# A nanobody against a TfoX N-terminal domain

The surface this nanobody covers has two parts: an N-terminal helix that runs from acidic residues into valines, and a stretch of helix and loop from much later in the chain. Both belong to a TfoX N-terminal domain-containing protein from Anaerolineae.

Target: MIHNDIVEDLEVVLRVALSQVAPDAVLMTKRMFGGAGFFVYGKIFAAWFRNDRLSLKLSEIDREYLLSLDDTAQSMMSAYIDVPTAWLTDPDALAPWLERSLAYSVKGK

Starting nanobody: QVQLVESGGALVQPGGSLRLSCAASGFTSPPKLVRWYRQAPGKEREWVAGMLTKSGRKSYEDSVKGRFTISRDDARNTVYLQMNSLKPEDTAVYYCNVFSERDYWGQGTQVTVSS

Residues are numbered sequentially along each chain, not by an antibody scheme. All structures and binding effects here come from evaluating computer-built interfaces, and none has been measured. Each mutant is made from the best design so far and compared with it.

## CDR2 and the acidic helix

S55T is predicted to bind much more weakly than the starting design. The binder's Ser55, in CDR2, hydrogen-bonds to the target's Asp9, whereas the mutant has no reliable docking position. Threonine keeps the hydroxyl and adds only a methyl, so that contact does not explain the loss.

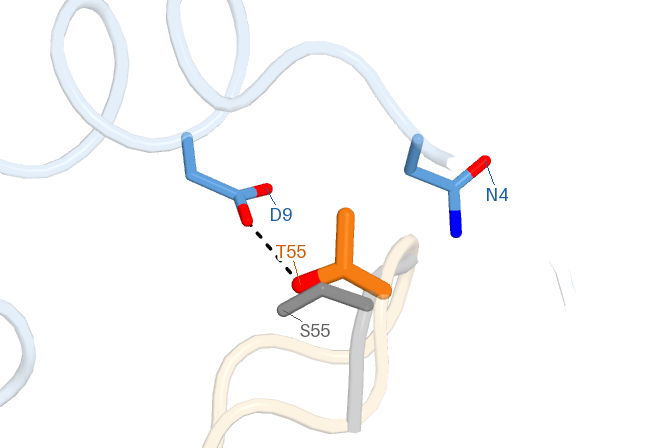
S55T near target Asn4 and Asp9, with the old side chain gray, the new one orange and target residues blue. The close-ups each come from a single predicted structure, whose polar contacts are dashed; the description keeps to bonds found in a majority of the models.

K54L + S55T also gives far weaker predicted binding, with no dependable pose. The binder's Lys54 forms a salt bridge with target Glu8 that leucine cannot make. Since S55T is damaging alone in this background, the cost of losing the charge is unknown.

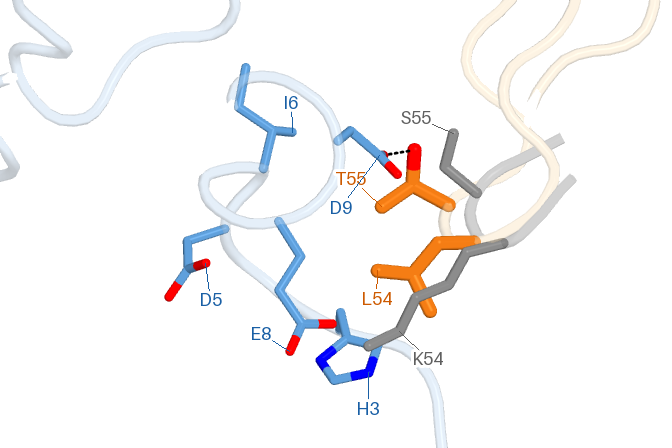
K54L + S55T near target Asp5, Glu8 and Asp9.

With K54L + R57K, the nanobody is again expected to bind much more weakly. Besides removing the salt bridge, this pair replaces Arg57, which lies against target Leu88. No convincing complex forms, and neither mutation can be singled out.

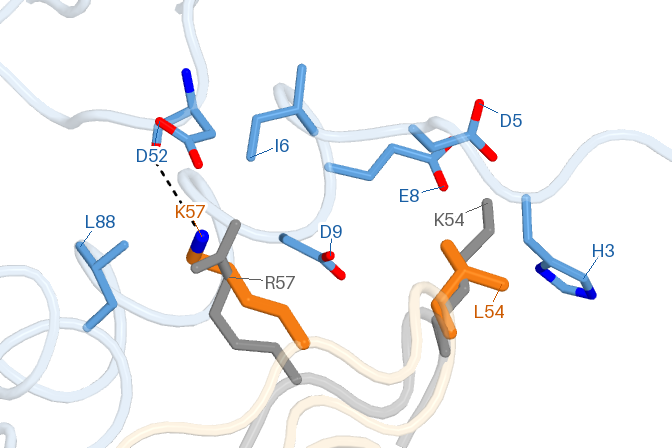
K54L + R57K with target Glu8, Asp9 and Leu88.

S55T + G56S is predicted to bind far more weakly. The binder's Gly56 has no lasting target contact, and serine there does not restore the docking that S55T loses.

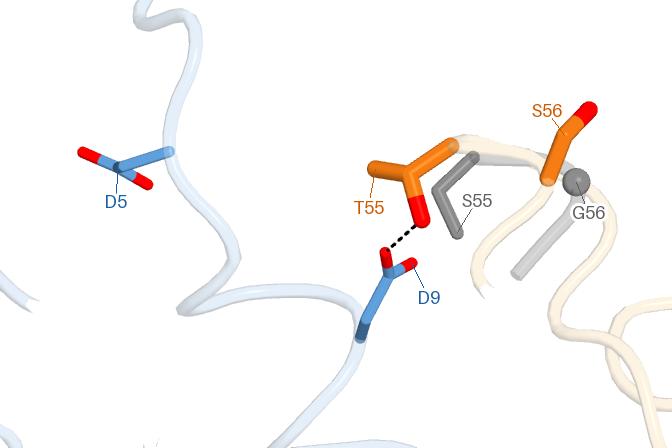
S55T + G56S beside target Asp5 and Asp9.

For G50R + R57Y, modelled binding is much weaker and the pose uncertain. The binder's Gly50 only grazes target Thr89, so arginine may lack room there, but the tyrosine replacing Arg57 against Leu88 could also be responsible.

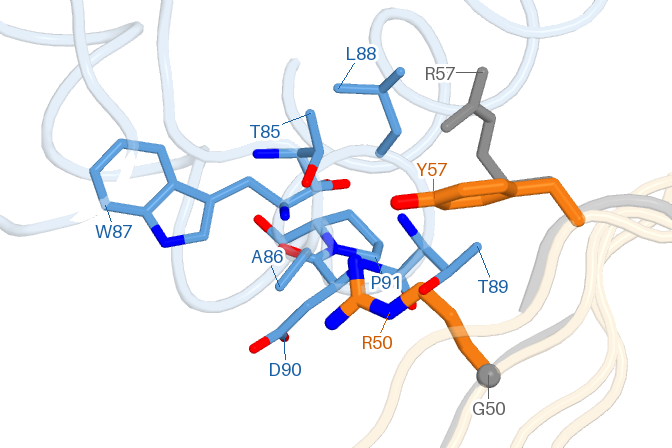
G50R + R57Y laid onto the earlier design's pose, near target Leu88, Thr89 and Asp90.

L52G is predicted to bind much more weakly. The binder's Leu52 spans both parts of the site, touching Asp9 and Val12 on one side and Thr89 on the other. Glycine removes this nonpolar bridge, which probably explains why the mutant finds no stable placement.

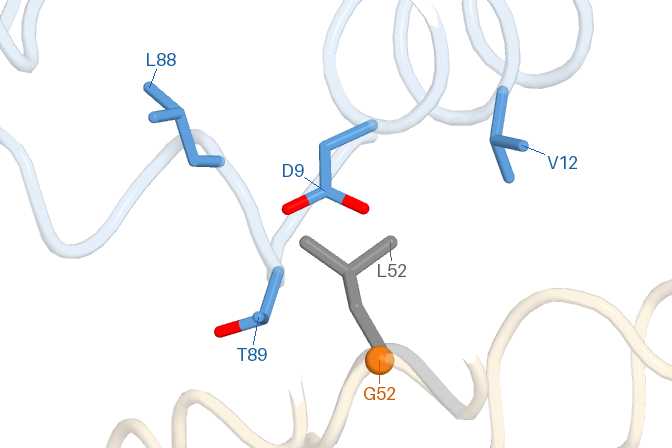
L52G laid onto the earlier design's pose, with target Asp9, Val12 and Thr89.

## CDR3 and the flank of CDR2

Predicted binding is far weaker for F99L. Phe99, in CDR3, rests on target Val16, while the leucine mutant cannot be docked reliably. Both side chains are hydrophobic, suggesting that the ring's size or flat shape matters.

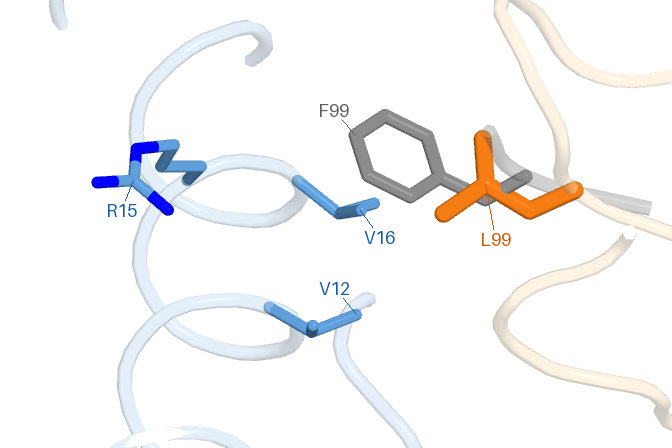
F99L near target Val12, Arg15 and Val16.

R57I is predicted to bind much more tightly and becomes the best design so far. Where Arg57 leaned on target Leu88, Ile57 merely brushes Ile6, and the larger changes lie elsewhere. The binder's framework Trp47 gains contact with Ala86, the Ser55 backbone hydrogen-bonds to Asp9, and Leu52 shifts from Val12 to Val13. Meanwhile, the binder's Leu33 leaves Pro91 and its Tyr37 loses a hydrogen bond to Asp92. A compact, uncharged side chain may let CDR2 settle more snugly against the helix.

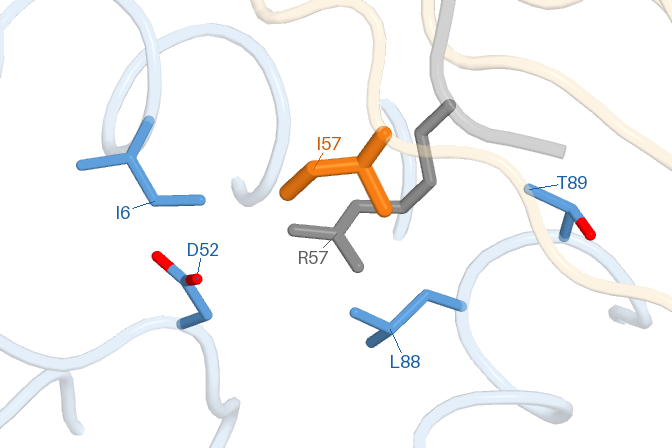
R57I with target Ile6, Leu88 and Thr89.

## Around the valines, Thr89 and Pro91

R35Y, added to the Ile57 design, is expected to bind far more weakly. Arg35, in CDR1, lies against target Pro91, and with tyrosine no trustworthy pose emerges. A rigid ring may fit poorly where a flexible chain can bend, and the positive charge may suit a loop containing Asp90 and Asp92.

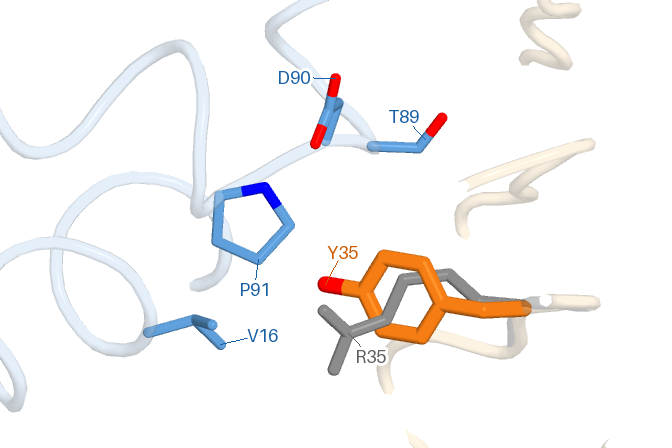
R35Y laid onto the earlier design's pose, near target Thr89, Asp90 and Pro91.

F99Q makes predicted binding much weaker and leaves the docking unresolved. The binder's Phe99 now covers both Val12 and Val16, and a polar amide is probably a poor partner for their exposed methyl groups.

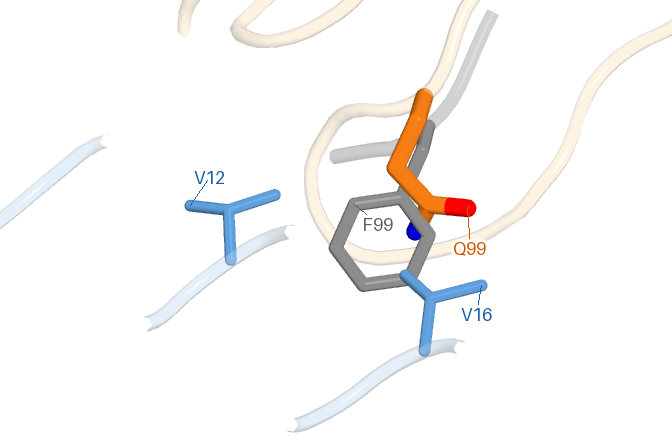
F99Q beside target Val12 and Val16.

L33S is predicted to bind more weakly. Leu33, in CDR1, sits against target Thr89, whereas serine only skims Val12. The binder's Arg35 gains a hydrogen bond to the Thr89 backbone, apparently too little to replace the lost nonpolar packing.

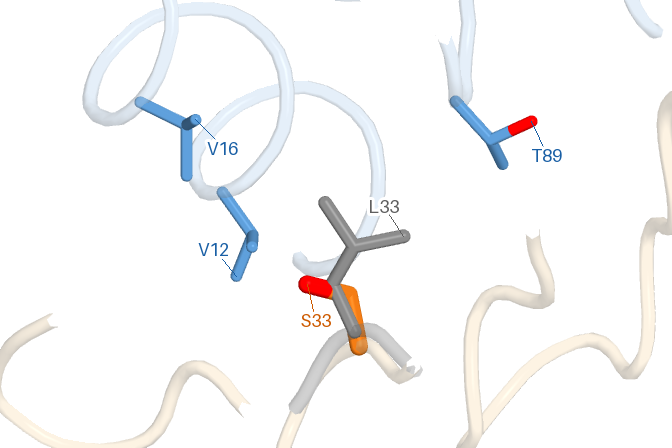
L33S with target Val12, Val16 and Thr89.

With L52P, computed binding is much weaker. Leucine's contacts with target Asp9, Val13 and Thr89 give way to an uncertain pose. Proline is shorter and restricts the backbone, so it may both underfill the space and distort CDR2.

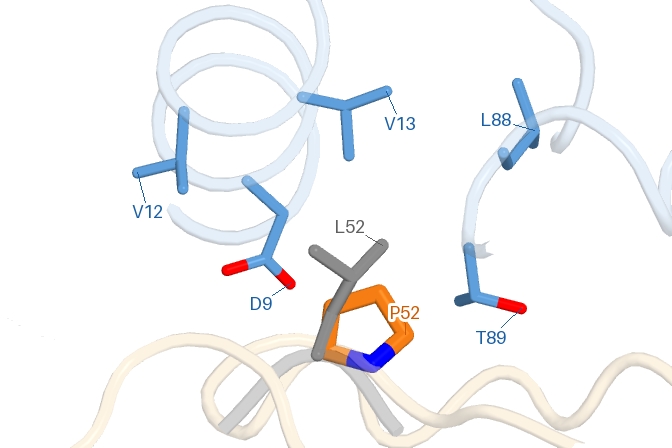
L52P among target Asp9, Val13 and Thr89.

F99Y is predicted to bind more tightly and joins R57I in the best design so far. Tyrosine covers target Val12 and Val16 just as phenylalanine does, consistent with a preference for an aromatic ring. Its hydroxyl has no identified partner, so the contacts leave the gain unexplained.

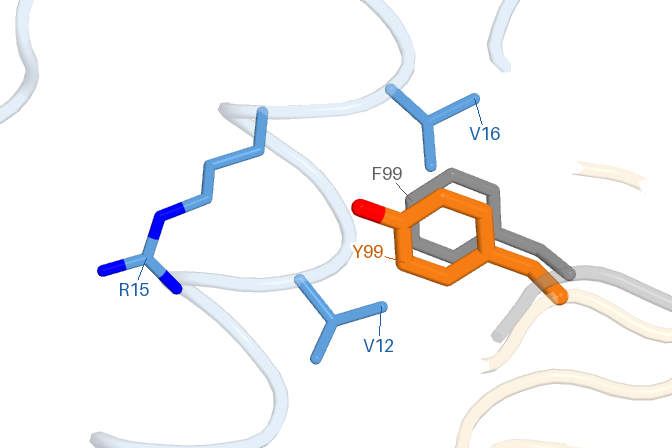
F99Y near target Val12, Arg15 and Val16.

For R35S + Y99R, the prediction is much weaker binding, without a credible pose. Serine shortens the side chain that meets target Pro91, while arginine replaces the ring over the valines with a positive charge near target Arg15. Either could be harmful.

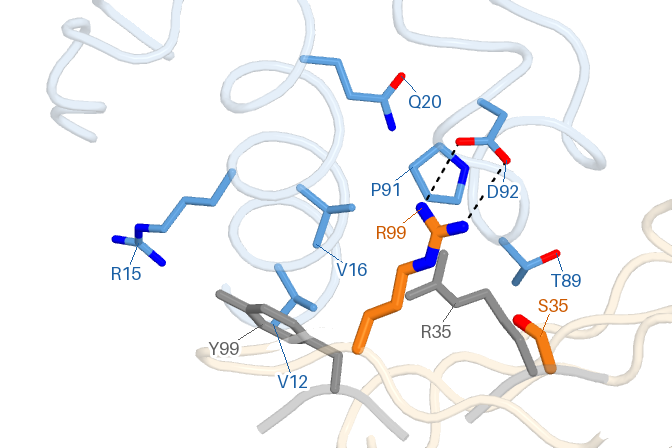
R35S + Y99R with target Val12, Arg15, Val16 and Pro91.

## The CDR2 tip and the surrounding contacts

T53I + S55T is predicted to bind more tightly, and both mutations enter the best design so far. The binder's Ile53, like the threonine before it, hardly touches target Asp9. Thr55 keeps serine's side-chain and backbone hydrogen bonds to Asp9 and adds packing against Asp5, Ile6 and Asp9, while the binder's Lys54 also comes to rest on Asp9.

Threonine's extra methyl plausibly fills space along the helix, yet S55T alone weakens predicted binding in the starting design. Ile53, Ile57 or Tyr99 may change how it fits, and no mutant separates their roles.

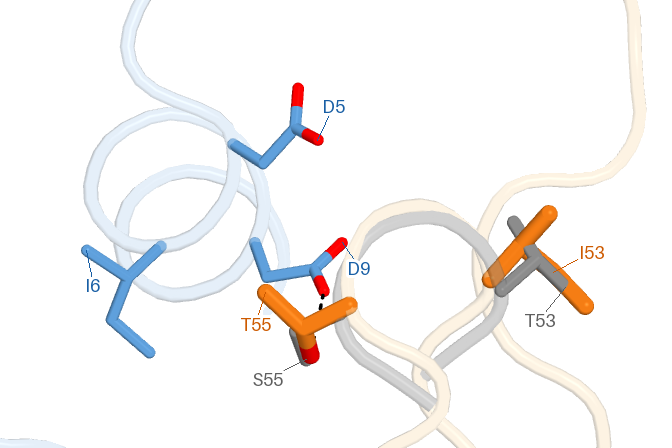
T53I + S55T beside target Asp5, Ile6 and Asp9.

R35Y + Y99F is expected to bind far more weakly. The binder's Arg35 and Tyr99 cover Thr89, Pro91 and the valines, but the mutant docks elsewhere. Its Tyr35 meets target Ile61 and hydrogen-bonds to Asp62 and Arg100, while Phe99 lies on Tyr65 and Trp97. Both mutations reverse a preference seen singly, and plausible new contacts do not compensate.

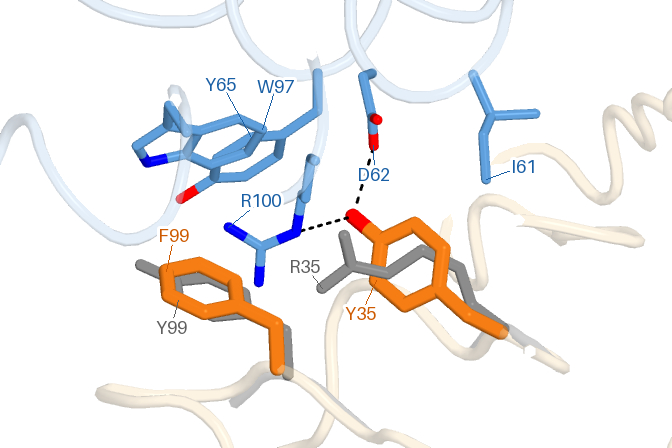
R35Y + Y99F with the old binder laid onto the new pose, near target Asp62, Tyr65, Trp97 and Arg100.

L52R + Y99F is predicted to bind much more weakly and has no well-defined pose. Phenylalanine covers the valines in earlier designs, so suspicion falls mainly on Arg52, which puts a long, charged side chain where leucine meets target Asp9, Val13 and Thr89. This pair does not isolate its effect, however.

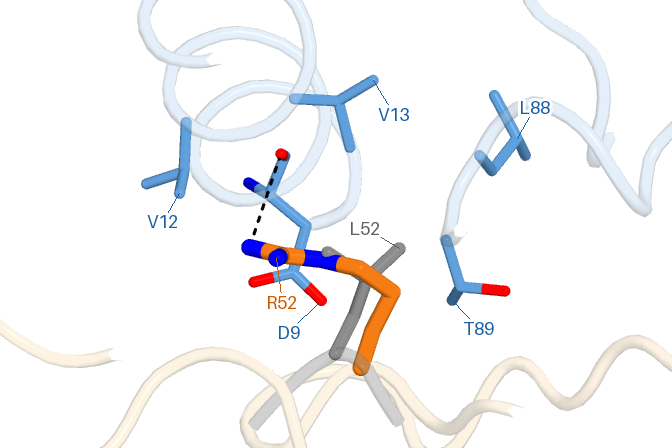
L52R with target Asp9, Val13 and Thr89.

G56A leaves predicted binding about the same, and glycine is retained. Either residue makes only glancing contact with target Asp9, so the added methyl seems to have little to gain or disturb.

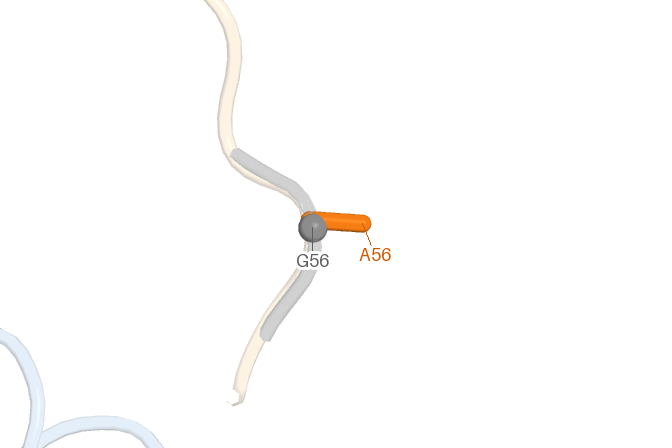
G56A, with no target residue close enough to be drawn.

## What this target wants

The best design overall carries T53I + S55T + R57I + F99Y. It has a confidently modelled interface and is predicted to bind much more tightly than the starting nanobody.

Final nanobody: QVQLVESGGALVQPGGSLRLSCAASGFTSPPKLVRWYRQAPGKEREWVAGMLIKTGIKSYEDSVKGRFTISRDDARNTVYLQMNSLKPEDTAVYYCNVYSERDYWGQGTQVTVSS

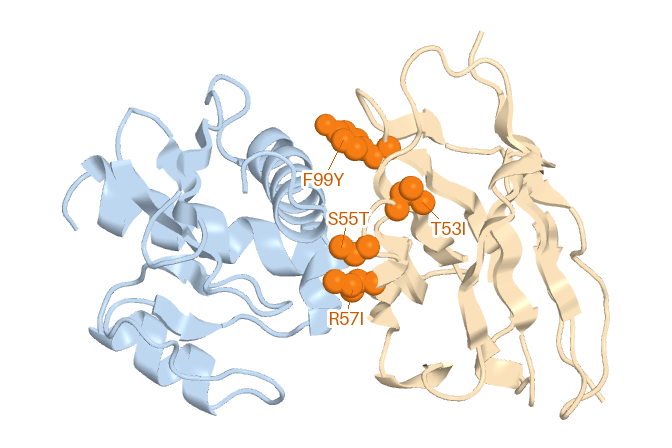
The final complex, with the target pale blue, the binder pale orange and side chains that differ from the start as orange spheres.

The predictions favor nonpolar cover for the target's valines and Thr89. On the binder, that means leucine at 52 bridging the two parts of the site, leucine at 33 against Thr89, and an aromatic ring at 99, preferably tyrosine, over Val12 and Val16. Lys32 also touches Val12, and Trp47 and Ser59 pack and hydrogen-bond along the target's Thr85 to Asp90 stretch, though these three are never varied.

At the acidic end of the helix, the favored design keeps Lys54 paired with Glu8 and a small hydroxyl side chain at 55 bonded to Asp9. Threonine is favored there only in the design that also has Ile53, Ile57 and Tyr99. Isoleucine in place of arginine at 57 gives the largest predicted gain, flexible Arg35 suits Thr89 and Pro91, and position 56 accepts glycine or alanine.

The predictions argue against glycine or proline at 52, serine at 33, tyrosine at 35, and non-aromatic side chains at 99. Leucine at 54 and arginine at 50 or 52 appear only in pairs with much weaker predicted binding, so the case against them is less certain.